Tuning a nanobody against a phage head-tail connector protein

The target is a phage gp6-like head-tail connector protein from Aerococcus, or possibly one domain of it. The binder is a 124-residue nanobody, numbered sequentially along its chain. All structures here are computed, so every effect on binding is a prediction rather than a measurement.

Target sequence: MVDTPLLESFKTYMRIFHSVEDDYLTDLLGASELDILSLVGGSLLDREVKELVFNRARYAYTGNLEFFYENFQSRIFDLSLRLNGEELMQDDESTV

Starting nanobody: QVQLQESGGGLEQAGDSLRLSCAASGLTFDSVYEGWFRQAPGKEREFVAYINNRFGWKYYTNSVKGRFTISRDNAKNTVYLQMNSLKPEDTAVYYCARSGPDRDGLVVRLKFYWGQGTQVTVSS

Backbone model:
Amino acid sequence: MVDTPLLESFKTYMRIFHSVEDDYLTDLLGASELDILSLVGGSLLDREVKELVFNRARYAYTGNLEFFYENFQSRIFDLSLRLNGEELMQDDESTV
Amino acid sequence: QVQLQESGGGLEQAGDSLRLSCAASGLTFDSVYEGWFRQAPGKEREFVAYINNRFGWKYYTNSVKGRFTISRDNAKNTVYLQMNSLKPEDTAVYYCARSGPDRDGLVVRLKFYWGQGTQVTVSS
């Protein structure tokens, strides 16, 4: 979930120095977190995950969200492989 | 439950082609990624080809680019791997896989569902 430190970090990243849009930015970051995690797994503790979340939120904020996915598709896939590498190396009984 | 069934493996000569198929049943909704991994004797399982179902993006490991093509038939819920210009180095057990998000508290993992594998052997 989006907490105050994350929101403030994003505002610094975006060079936003007011609080007028805080509810909107919180919602935007939350949507971005959910979407990125569904594509790569992991958590916001991973620096690359956080970068993807911030970039998705930035593209959405500027009205360019449709370009985010094409621009970051290779990074999204590469990160998904890195974060789930232990799962990829093991036999899995999840076929049940 | 998810059940994945590979087919199409066999013994081929270098330069030949082979098409692998993977049909899925028991899924509750579409996966995010579907594709193929392989494991040669004495080696770790490695990524071969994957397709992102949301965007249609296709990914290939470098050693198969230009030779292998992944595709999906949505009506049959089946993913294919067309393997052209086969090399002895392609010899492995090929596993189809599907993956999607699986939450565990504050961490989201991609949950992988695997088939039993099909042997592909390529001789010189």

The site is mostly helical. Target D35 and L39 face nanobody CDR1 and CDR2, while target Y69, Q73 and F77 meet the aromatic residues in and around CDR2. CDR3 reaches from target S38 and the G41–G42 loop across to N84 and L88, and the framework meets target L88, M89 and D91.

We begin with V107S/F112I in CDR3, and predicted binding goes up. Position 107 only grazes target G42 and S43 with either side chain. The smaller I112 keeps target L88 but gives up N84 and E87, while nanobody V32, Y33 and L110 gain packing on target L39, S80 and G41, respectively. The binder may be settling more snugly, though neither mutation can be credited alone. Both carry forward.

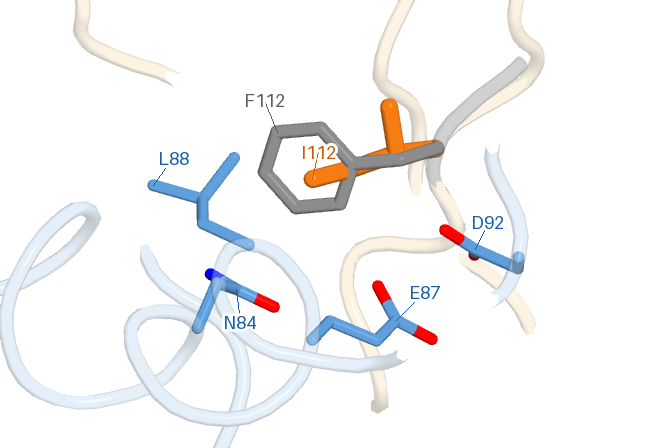
F112I near target N84, E87 and L88, with the old side chain gray, the new one orange and target residues blue. The close-ups each come from a single predicted structure, whose polar contacts are dashed; only those that persist from model to model count as bonds in the text.

The S31I/Y33R design, in CDR1, is predicted to bind far worse. No reliable pose emerges. S31 has no steady contact to lose, but Y33 hydrogen-bonds to the target's L39 backbone and packs on its F77 and S80. Removing that ring with nothing to replace its packing is the likelier problem.

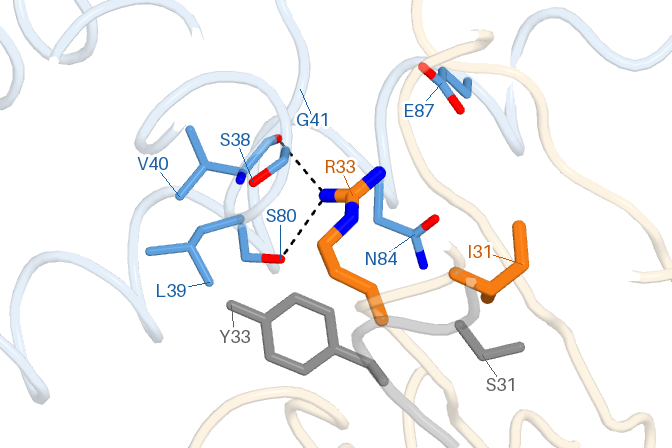
Y33R and S31I near target L39, S80 and N84.

Against the best design so far, Y33K/N53V/L110F greatly weakens the modeled association. Again the pose is uncertain. N53, in CDR2, makes no steady contact, but the Y33 ring is gone and CDR3's L110 is enlarged where it nestles against target V40, G41 and N84. Either change could be responsible.

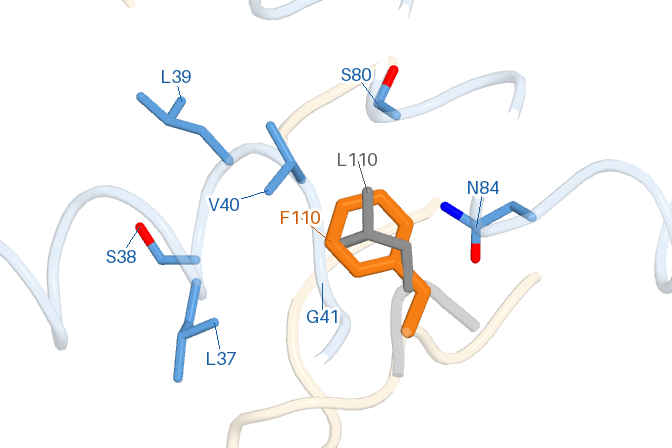
L110F laid onto the earlier pose, near target V40, G41 and N84.

In the model, N53V/D102E leaves the nanobody better at binding. Neither the CDR2 nor the CDR3 position holds a target contact before or after, and L110 actually loses its packing on target G41. The contacts do not explain the gain, but both mutations stay.

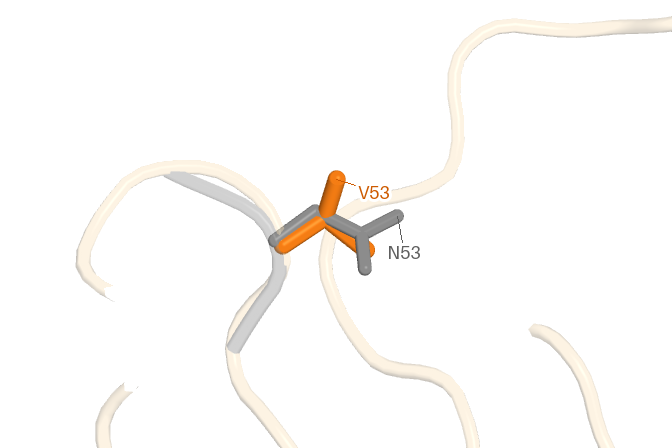
N53V, with no target residue close enough to draw.

With V32L/Y33I, predicted binding drops sharply. The model cannot place the binder reliably. Leucine adds bulk where nanobody V32 rests on target L39, and isoleucine has neither the ring nor the hydroxyl of Y33, so greasiness alone appears insufficient here.

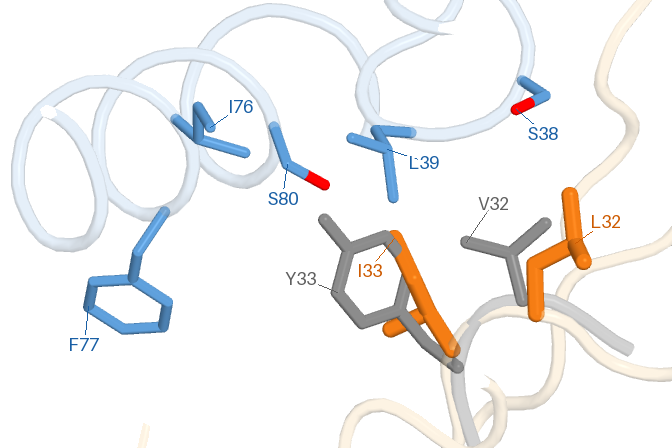
Y33I and V32L near target L39, F77 and S80.

The F55V/P101L variant is expected to bind much worse. It too lacks a dependable pose. CDR2's F55 packs on target L39 and Y69, which valine is probably too short to span. CDR3's P101 only brushes target S38, although its rigidity may help shape the loop.

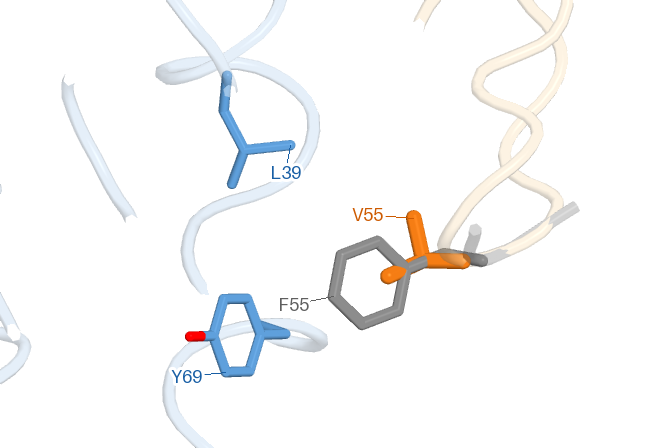
F55V laid onto the earlier pose, near target L39 and Y69.

S31I/N52Y/S99V weakens the computed association considerably. Positions 31 and 99 stay clear of the target. In CDR2, N52 scarcely reaches target L39, whereas Y52 packs on target I76 and hydrogen-bonds to S80. But nanobody Y33 loses its bond to target L39 and its packing on F77, and L110 loses its backbone bond to target N84. The two tyrosines may be competing for room.

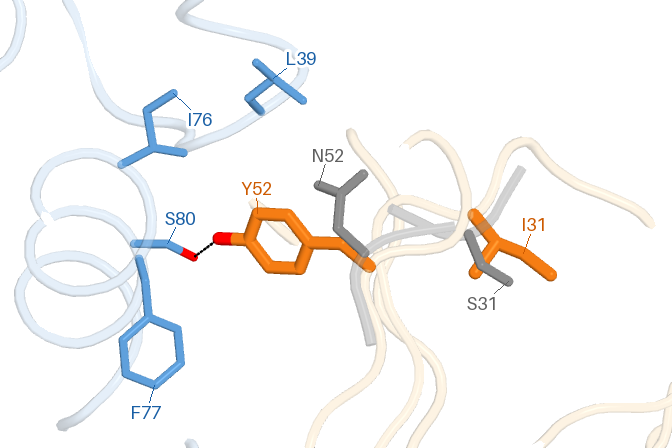
N52Y and S31I near target L39, I76, F77 and S80.

D30N/G100V appears to make a better binder in the model. Neither site, in CDR1 and CDR3, contacts the target steadily. Nanobody L110 regains target G41, while W57 loses a hydrogen bond to target Q73. Replacing glycine might stiffen CDR3, but the contacts offer no clear explanation. This becomes the best design so far.

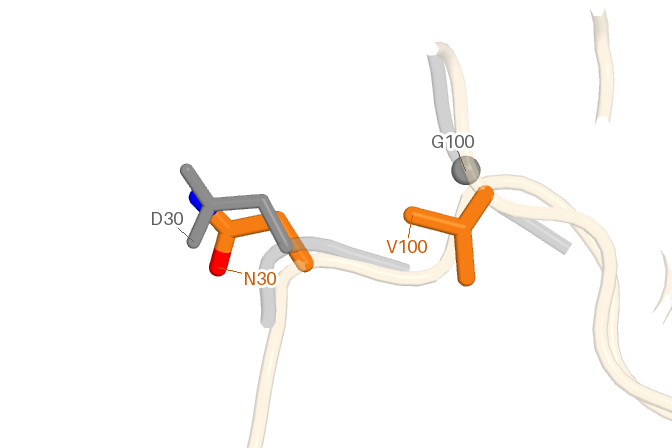
D30N and G100V, with no target residue close enough to draw.

For V32Y/Y59K/R109H, predicted binding falls steeply. Y32 keeps target L39 and adds packing and a hydrogen bond at S38. However, K59 in CDR2 retains only target F77, losing the tyrosine's bond to the Q73 backbone, and H109 in CDR3 loses arginine's salt bridge to target E87. Those losses plausibly outweigh the additions.

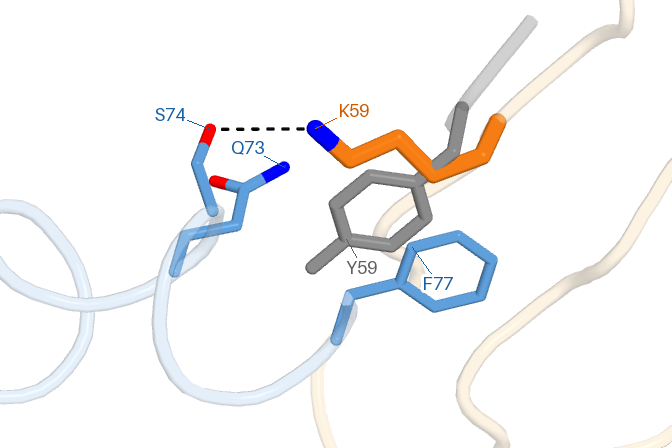
Y59K near target Q73, S74 and F77.

The model has F55P/S107V binding far worse. There is no trustworthy pose to inspect. Valine replaces a serine lying against target S43, but the starting nanobody docks with valine there. Suspicion falls on proline, which removes the ring contacting target L39 and Y69 and constrains the CDR2 backbone.

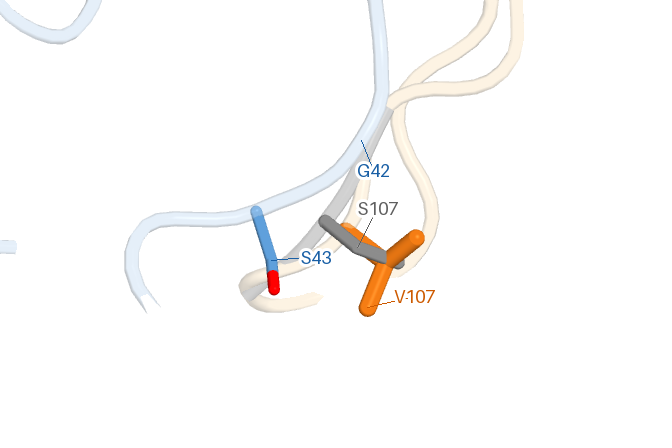
S107V near target G42 and S43.

F55S/S107N weakens the predicted association. This time a pose survives, and it shows S55 making no steady contact and nearby W57 losing target Y69. N107 only skims target G42 and S43. The missing phenylalanine ring again seems the likelier cause.

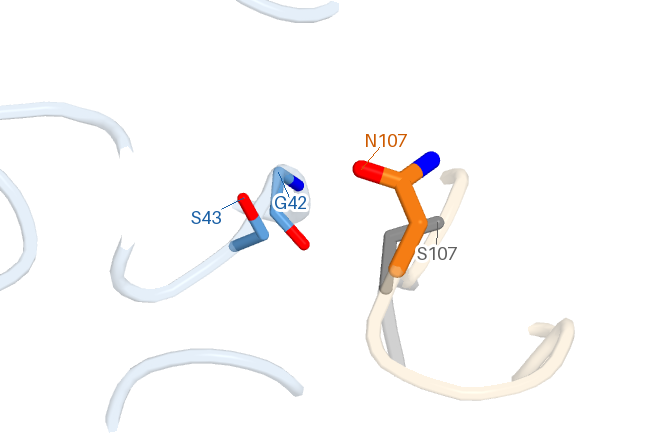
S107N near target G42 and S43.

N30D/S107V/I112F, which restores starting residues, leaves modeled binding about the same. Position 30 remains out of contact, V107 loosens the touch on target S43, and F112 recovers target N84 and E87, with a backbone bond to the latter. These positions seem tolerant in this background, and extra contacts need not bring a gain. The reversions are not kept.

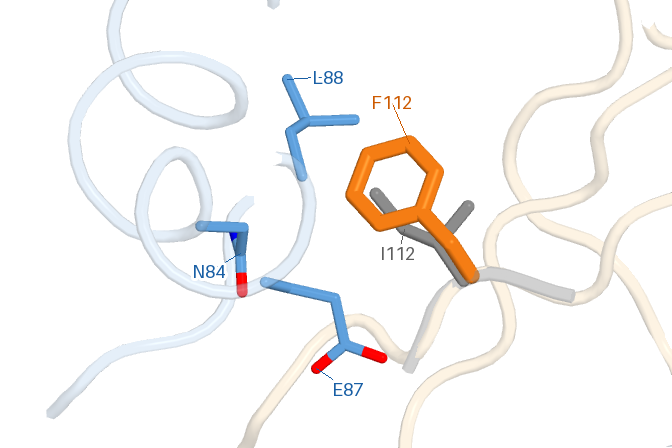
I112F near target N84, E87 and L88.

With V32Y/R54H, expected binding goes down a long way. Y32 adds target S38 to its L39 contact, but in CDR2 the shorter, mostly neutral histidine loses R54's salt bridge to target D35. L110 also loses its backbone bond to target N84. The lost charge pair is a reasonable suspect, though bulk at 32 may contribute.

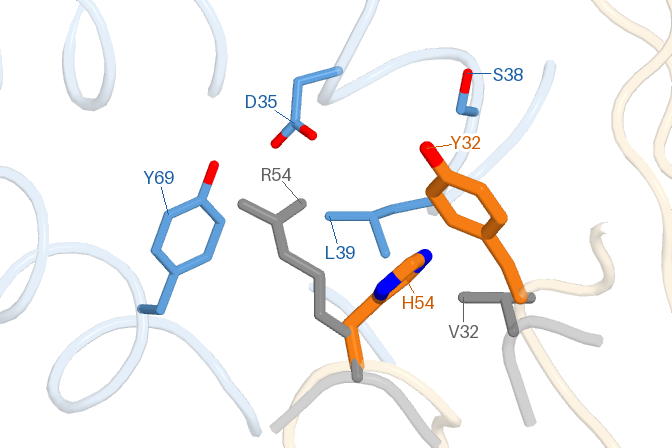
V32Y and R54H near target D35, S38, L39 and Y69.

The Y50W/F55G design is predicted to bind much worse. In CDR2, W50 packs on target F77 just as tyrosine does. Glycine abandons target L39 and Y69, and nanobody Y33 loses its bond to the L39 backbone. This fits a need for the ring at 55, without clearing the tryptophan.

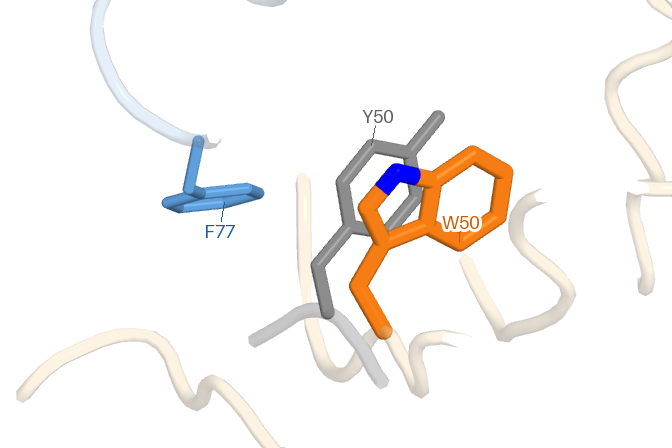
Y50W beside target F77.

S31I/Y33R/N52Y strengthens the modeled association. The pose shifts, and I31 still has no steady contact. R33 gives up tyrosine's contacts with target L39 and F77 for a hydrogen bond to S80 and a salt bridge to E86, while Y52, unlike asparagine, packs on F77. Nanobody Y50 also bonds to target E86, framework F37 and F47 move onto target M89, and their former contacts with L88 and F77 disappear.

Y33R and N52Y each appeared in a much poorer design without the other. Together, Y52 may take over the aromatic packing and free position 33 to pair with an acid, although the background has changed too. All three mutations carry forward.

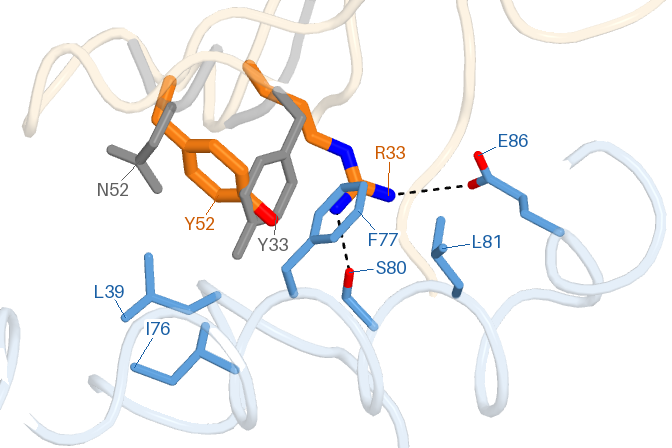
Y33R and N52Y near target F77, S80 and E86.

In the model, R54F/W57F leaves the nanobody far worse at binding. F54 loses arginine's salt bridge to target D35 and its hydrogen bond and packing with Y69. In the same loop, F57 keeps target Y69 and Q73 and trades I76 for E70, but cannot make tryptophan's hydrogen bond to Q73. The pose shifts again, suggesting that these polar contacts help position CDR2.

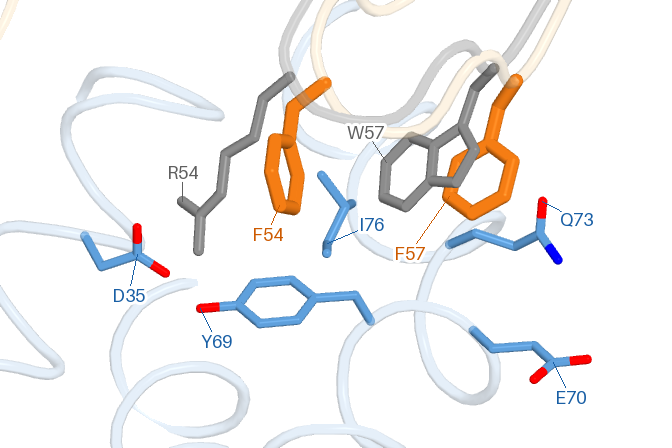
W57F and R54F near target D35, Y69, Q73 and I76.

The best design overall is the one that added S31I/Y33R/N52Y to V107S/F112I, N53V/D102E and D30N/G100V. It has a confidently modeled interface and is predicted to bind far better than the start.

Final nanobody: QVQLQESGGGLEQAGDSLRLSCAASGLTFNIVREGWFRQAPGKEREFVAYIYVRFGWKYYTNSVKGRFTISRDNAKNTVYLQMNSLKPEDTAVYYCARSVPERDGLSVRLKIYWGQGTQVTVSS

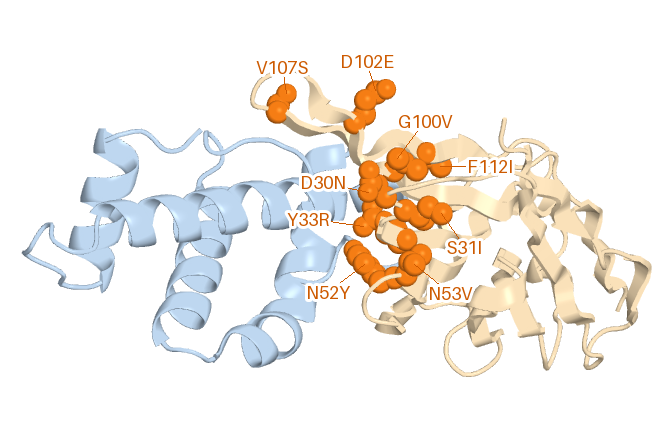
The final complex, with the target pale blue, the nanobody pale orange and side chains that differ from the start as orange spheres.

The predictions favor an aromatic CDR2 framed by positive charges. Nanobody F55 covers target L39 and Y69, W57 packs and hydrogen-bonds at Q73, and Y50, Y52 and Y59 gather around F77. R54 pairs with target D35, and R33, in company with Y52, pairs with target E86. Compact hydrophobic side chains suit the rest: V32 on target L39, and V108 and L110 around the G41 loop, with backbone bonds to target G42 and N84. Framework F37 and F47 cover target M89, while positions 107 and 112 allow some freedom.

The predictions argue against shrinking F55, neutralizing R54, enlarging V32, crowding tyrosines into both 33 and 52, or removing Y33 without supplying a ring nearby. Since the mutations always came in groups, these preferences are inferred from recurring patterns and contacts.